# Fitting a minibinder to proteasome assembly chaperone 3

An arginine stands out at this site, a charged side chain beside a patch of phenylalanines and leucines spread over β-strands and loops. The target is proteasome assembly chaperone 3 from a sponge of the group Heteroscleromorpha, and the design is a helical minibinder of 67 residues.

Target sequence: MAVSCSAVKSKQGKIEIEGRKLDVVCSLFSDRVFLFISELQKMGTLLDVRQETMPATSAHVFSVSTLLGLDTPEVHVFGRAIAGHLLLPPGHDLTLALGLKKPSPHILPHLLPLLEDYKLWESPSLPTPSADSHMTGNTGL

Starting binder: SKEEVKEALRELLRVLEEEGEEKAKEFAKEVAKESDSSDIAVLMNYFGIAGVDKENEELIREYLKNN

In silico complex, binder last:
């Protein structure tokens, strides 16, 4: 068997937002994150969210494409918001499956914090303390 | 590639029709695990989780017609 592109880590569970129960699955691959969020166990929309650097400005932006299902501005908002919040690993894109009856952006402030429990990659480390000479009593043995 | 994705989806549909929904779901999980393409792997991971019911089958068929 040759080298394969299998998930490194995976986690699944349920969350609840405004009385709606959602199934969540996150799978980390070597070059992308797969995230599934669905309340109906139906195919809604499957998105490819790519993090790109704009050549003219060197700014980082997200490019969102609909791979399967209904393409609406609202699902693109979800794609950008989720990718931006979770801080994808370097060189990773996001494949996002949204099975929501009505993907209204108003639920994002409630959804994004709950998705942190499904983040399977390292976030940036702790910031460097500004008072380094003051911390002599708490060595990390 | 796009053609490799389409071929993987055609094979998924063939397994569904010949062996049923449970076998198609298992096939998707195996393809996701062993594929050299992350595009195929994440797509098959989706079907390995969601399964291939009639609505998902119809979406796959529509994708294949339009692409």

Every structure and outcome here reflects a computed view of the interface, not a laboratory measurement.

At the start, that arginine, target R32, forms a salt bridge with binder D39. The binder's third helix lies across target F29, F34 and F36, while its fourth meets target K42, M43 and L68. Each mutant is made from the running best, initially the starting binder, and compared with it.

## Helix 2 and the approach to helix 3

Briefly, what does E34R do to predicted binding? Essentially nothing. Binder E34, in helix 2, has no lasting contact with the target, and arginine only grazes target S6. The charge reversal probably lies too far from the interface to matter, and it is not kept.

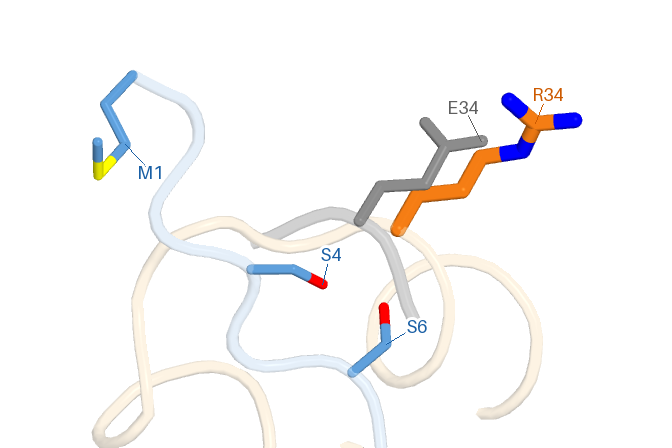
E34R near target M1, S4 and S6, with the old side chain gray, the new one orange and target residues blue. In every panel, a dashed line is a polar contact in that particular model; the text counts only contacts that most of the models share.

If you tried S35L with F47Y, what would you anticipate for binding? A predicted decline. Binder S35, in a loop, brushes target S4 and C5, while F47 in helix 3 rests on target M43. The mutant cannot be placed reliably and is dropped. A hydroxyl may be unwelcome beside that methionine, or leucine may disturb the loop.

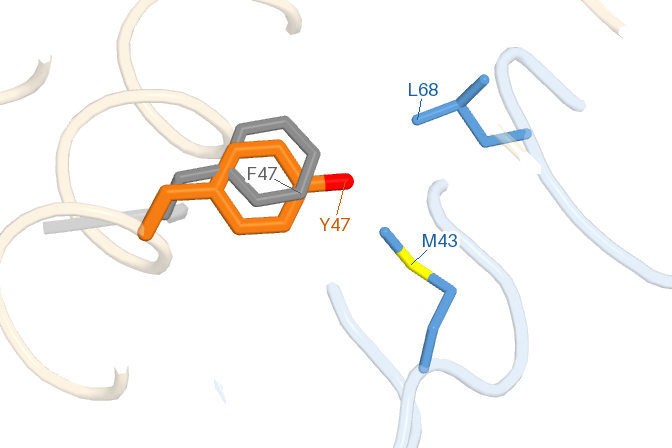
F47Y, overlaid on the earlier design's pose, with target M43 and L68.

Would the S38T mutant bind less well than the running best? No, it is predicted to bind better. Binder S38, early in helix 3, hydrogen-bonds to target D31 and R32 and lies against the arginine. Threonine retains the D31 bond and packs against both residues, suggesting that its methyl adds contact while its hydroxyl stays useful.

Elsewhere, binder L43 gains target L68, binder Y46 and F47 lose target M43, and binder E55 trades its salt bridge to target K42 for contact with that methionine. S38T is carried forward.

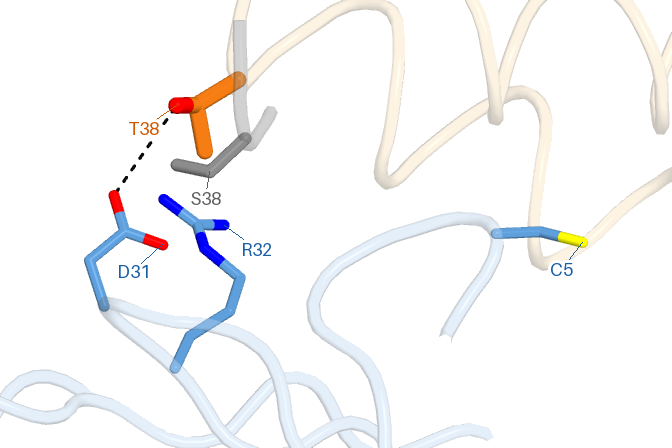
S38T beside target C5, D31 and R32.

## Helices 3 and 4 over the strands

Suppose L43A and D53N were introduced together. What would happen to binding? It is predicted to weaken, so both are dropped. Binder L43 in helix 3 leans on target L68, and binder D53, in a loop, skims target Q41 and K42. No dependable arrangement emerges for the mutant. Losing leucine's nonpolar bulk is a plausible cause, but a charge disappears too.

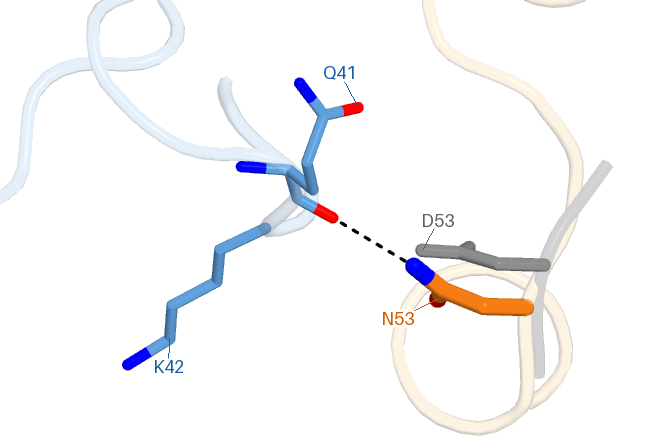
D53N near target Q41 and K42.

In short, how do V42Q and L59T affect predicted binding? They impair it. Binder V42 sits against target R32 and T95, and binder L59, in helix 4, against target M43 and G69. Both swaps put polar groups at packing positions, where shedding water may be costly. The mutant's placement is uncertain, neither swap can be singled out, and neither is kept.

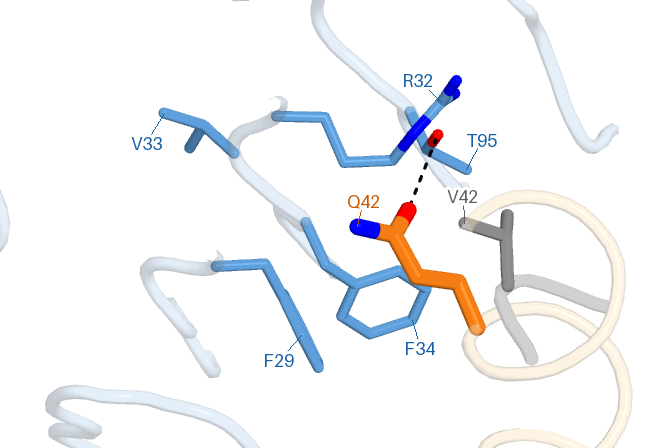
V42Q among target F29, R32, F34 and T95.

What would you expect for binding if you tried K33R? Essentially no predicted change. Back in helix 2, binder K33 has no steady partner in the running best. Arginine makes a backbone hydrogen bond with target S4, while binder L43 loses target L68. An extra bond at the margin seems to offer no net gain, and lysine stays.

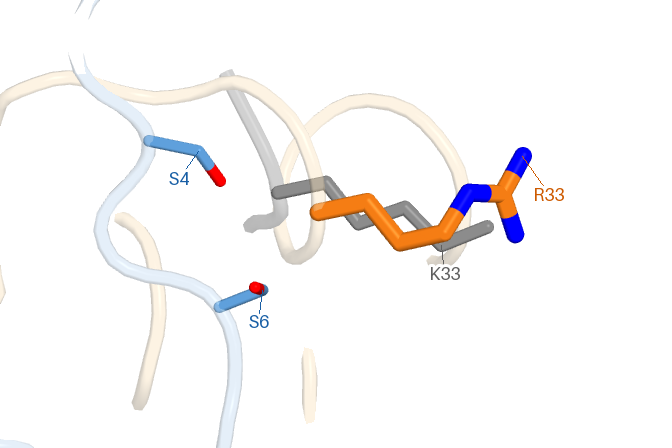
K33R near target S4 and S6.

Would a mutant carrying Y46F and E55K bind less well than the running best? Yes, the prediction says so. Binder Y46 nestles against target F34, L46 and A97, and binder E55 touches target M43. The mutant has no trustworthy docking and is discarded. The lost hydroxyl may matter, or the new lysine may repel target K42, which pairs with the glutamate in the starting design.

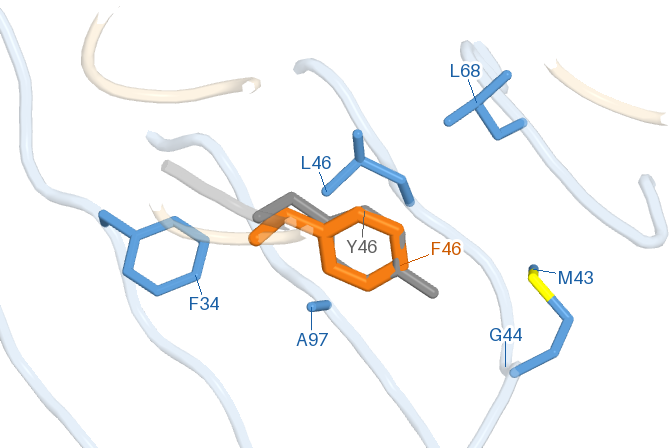
Y46F among target F34, M43, G44, L46 and A97.

Suppose L59F were introduced alone. What would become of binding? It would probably weaken, by the prediction. Binder L59 fits against target M43 and G69, but with phenylalanine the binder finds no convincing position. A broad, rigid ring may fit poorly between these loop residues despite being hydrophobic. The running best stands.

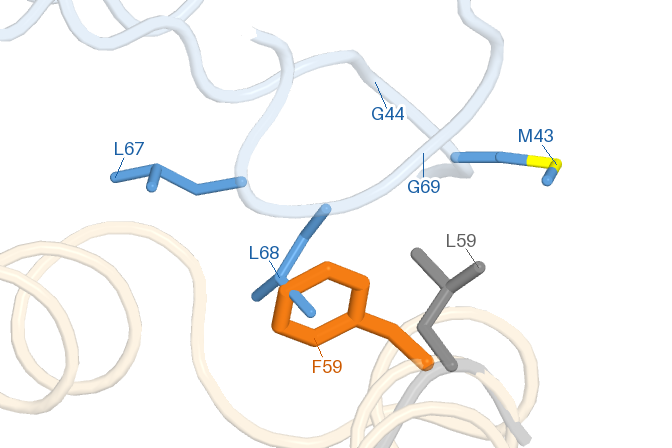
L59F, overlaid on the earlier design's pose, with target M43, G44, L68 and G69.

Briefly, N45D and predicted binding? The swap impairs it. Binder N45, midway along helix 3, lies against target F29, and with aspartate the complex becomes uncertain. The two side chains have nearly the same shape, so a negative charge held close to the aromatic patch is the likely problem. The swap is set aside.

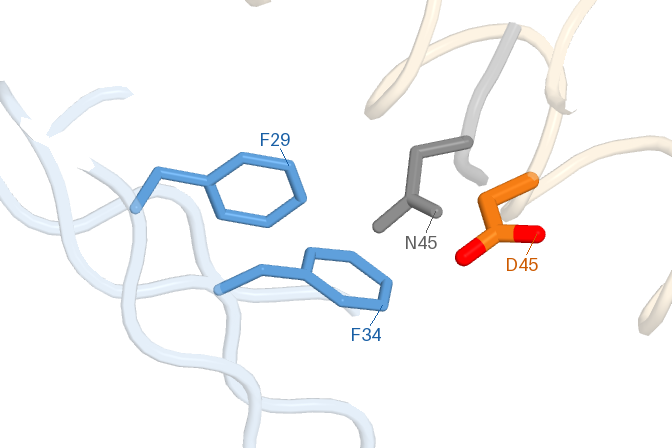
N45D beside target F29 and F34.

If you tried N45K, what would you anticipate? An improvement in predicted binding. Where asparagine touches target F29, lysine runs along target F34 and hydrogen-bonds to target S27. Its long carbon chain can plausibly cover the ring and carry the charge out to a polar partner, which short aspartate cannot do. Binder T38 picks up target F29, although binder L43 slips off target L68. N45K joins the running best.

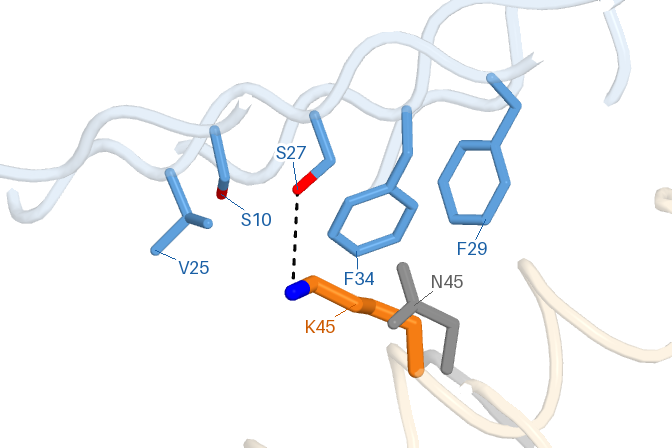
N45K with target S10, V25, S27, F29 and F34.

Would L43Y with L59M bind less well than the running best? No, it is expected to bind better. Binder L43 now only brushes target L46 and L68, whereas tyrosine settles on both and on target L67. Binder M59 keeps leucine's contacts with target M43 and G69 and adds target L68. The ring appears to cover the leucine cluster more fully, and flexible methionine may fit where phenylalanine does not. Both swaps are kept, with their separate shares unknown.

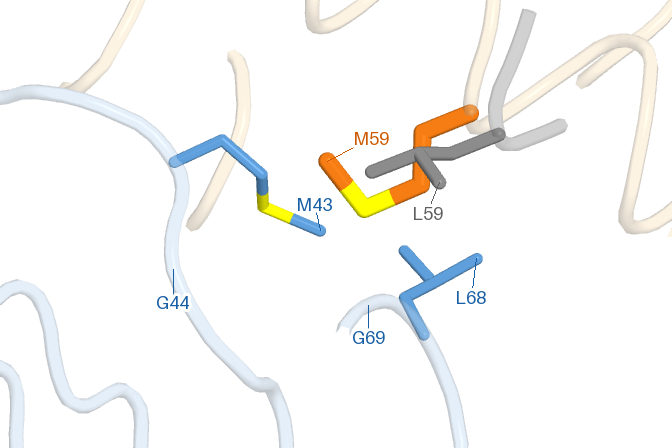
L59M among target M43, G44, L68 and G69.

## Helix 3 and its flanking loops

Suppose A41L and D53L went into the binder. How would binding fare? It is predicted to weaken sharply. Binder A41 sits against target F29, while binder D53 makes only glancing contact with target K42. The mutant has no reliable bound position and is dropped. Leucine may crowd the target's ring, or the binder's loop may need its aspartate.

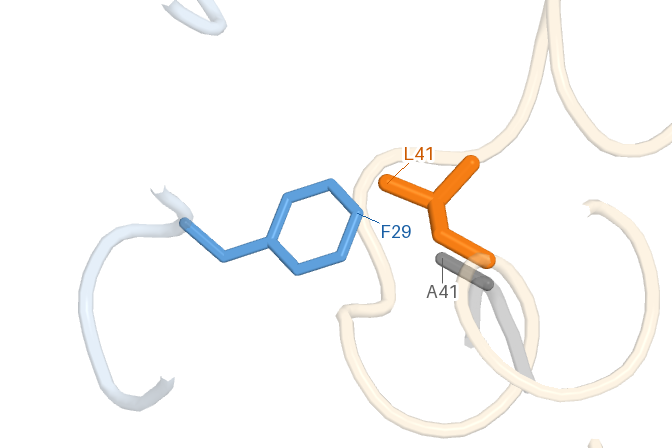
A41L beside target F29.

In brief, what does D36F do to modelled binding? It has no real effect. Binder D36, in the loop before helix 3, grazes target C5. Phenylalanine rests on target V3 instead, and binder E55 gains contact with target K42. Packing on the target's N-terminal stretch seems to be worth little, so D36 stays.

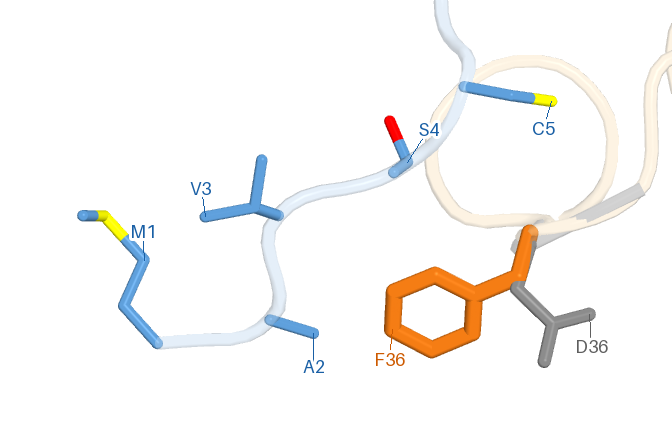
D36F near target residues M1 through C5.

What outcome would you anticipate from D36P with F47Y? A decline in predicted binding. Proline gives up the faint contact with target C5, while binder residue 47 lies on target L68 with either ring, so the contacts do not explain the result. Both mutants containing F47Y fare worse, which casts suspicion on the hydroxyl, but each also alters the loop before helix 3. Neither swap is kept.

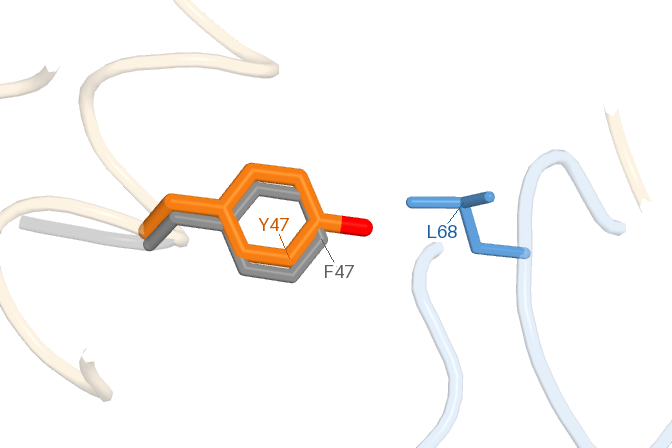
F47Y beside target L68.

## The aromatic patch and its surroundings

Would Y46A with I49L bind less well than the running best? No, better binding is predicted. Binder Y46 contacts target F34, F36, L46 and A97 and hydrogen-bonds to the backbone of target G44, while alanine touches just target F34 and M43. Binder L49 keeps isoleucine's partners, target V25, F34 and F36.

Nearby, binder F47 now reaches target M43, binder A50 meets target F36, and binder M59 meets target G44. Removing the large ring may let the helices settle closer, though leucine's different branching could also contribute. The pair is carried forward.

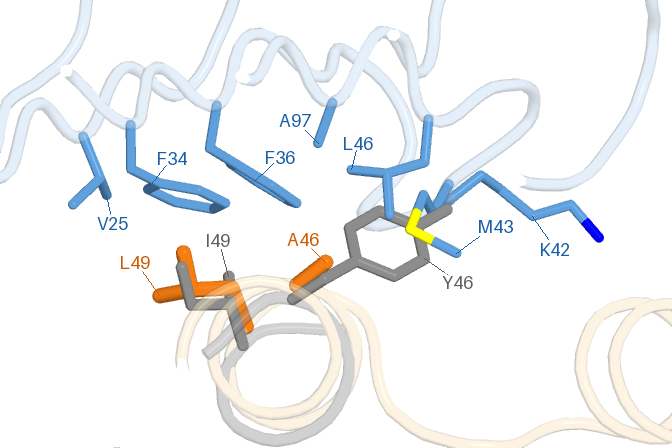
Y46A and I49L with target V25, F34, F36, M43, L46 and A97.

Suppose A41F were introduced. What would happen to binding? It is expected to weaken. Phenylalanine touches target F29, as alanine does, but binder T38 loses its hydrogen bonds to target D31 and R32, along with its packing on D31. The bulk seems to lever this end of helix 3 away, which would also fit the result for the mutant containing A41L. Alanine stays.

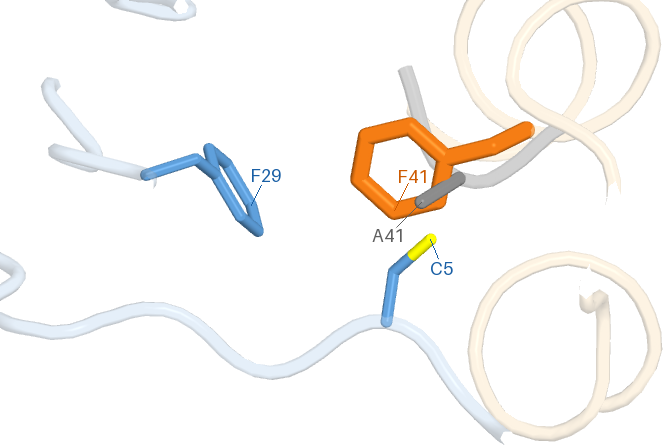
A41F near target C5 and F29.

Briefly, does K33R change predicted binding in this running best? Not appreciably. Binder K33 still lacks a stable contact, and arginine merely skims target S6. As before, this part of helix 2 appears peripheral, and the swap is left out.

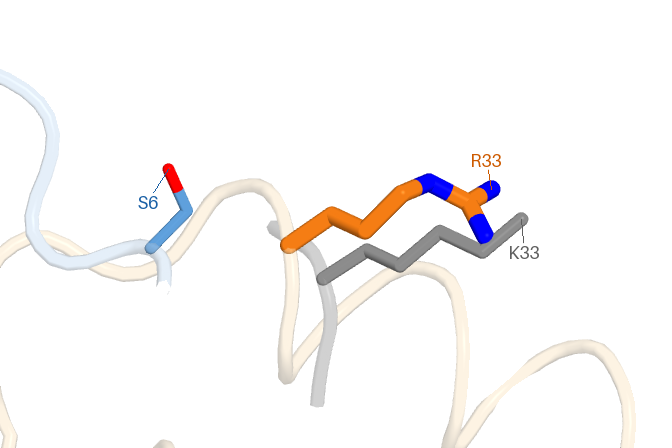
K33R near target S6.

If you tried Y43M, what would you anticipate for binding? Essentially no change in the prediction. Binder Y43 covers target L46, L67 and L68. Methionine holds on to L46 and L68, while binder M59 loses target G44. A long, flexible nonpolar chain apparently serves about as well as the ring, and tyrosine remains.

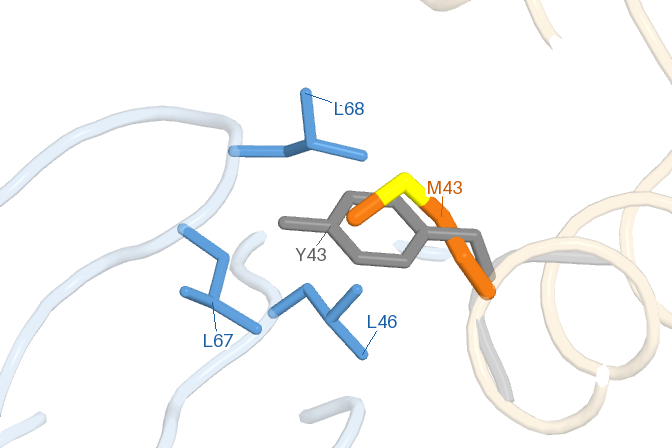
Y43M with target L46, L67 and L68.

## The whole interface

The overall best design carries S38T, L43Y, N45K, Y46A, I49L and L59M. It is predicted to bind far better than the starting binder, and its interface is modelled with confidence.

Final binder: SKEEVKEALRELLRVLEEEGEEKAKEFAKEVAKESDSTDIAVYMKAFGLAGVDKENEEMIREYLKNN

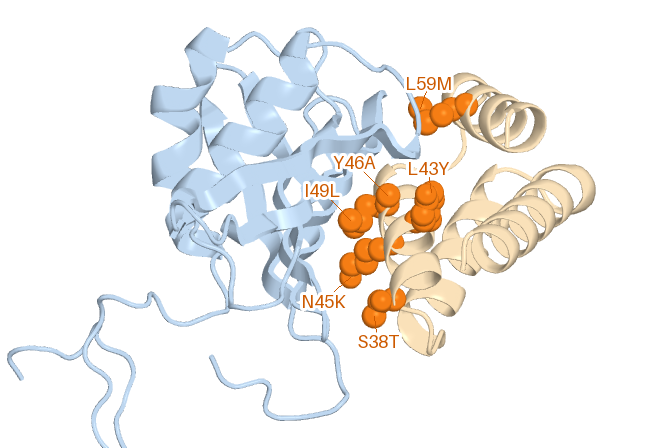
The final complex, with the target pale blue, the binder pale orange and side chains that differ from the start as orange spheres.

The predictions favor a binder whose third helix lays a mostly nonpolar face across the strands, with polar contacts near both ends. At one end, binder T38 hydrogen-bonds to target D31 and R32, and binder D39 pairs with that arginine. At the other, binder D53 and E55 form salt bridges with target K42.

Between them, the target's phenylalanines F29, F34 and F36 are met by small or aliphatic binder residues: A41, V42, A50, and A46 with L49, which are favored as a pair. Binder position 45 does best with lysine, whose chain lies on target F34, although its bond to target S27 does not persist in the final model. Larger binder side chains belong around target M43 and the cluster of L46, L67 and L68: tyrosine or methionine at 43, methionine at 59, and the rings of F47 and Y63.

The predictions argue against bulk at binder position 41, aspartate at 45 and phenylalanine at 59. More tentatively, since these swaps come only in pairs, they disfavor added polarity at 42, 47 and 59, and alanine at 43. They show no gain from reaching toward the target's N-terminus from binder positions 33, 34 or 36.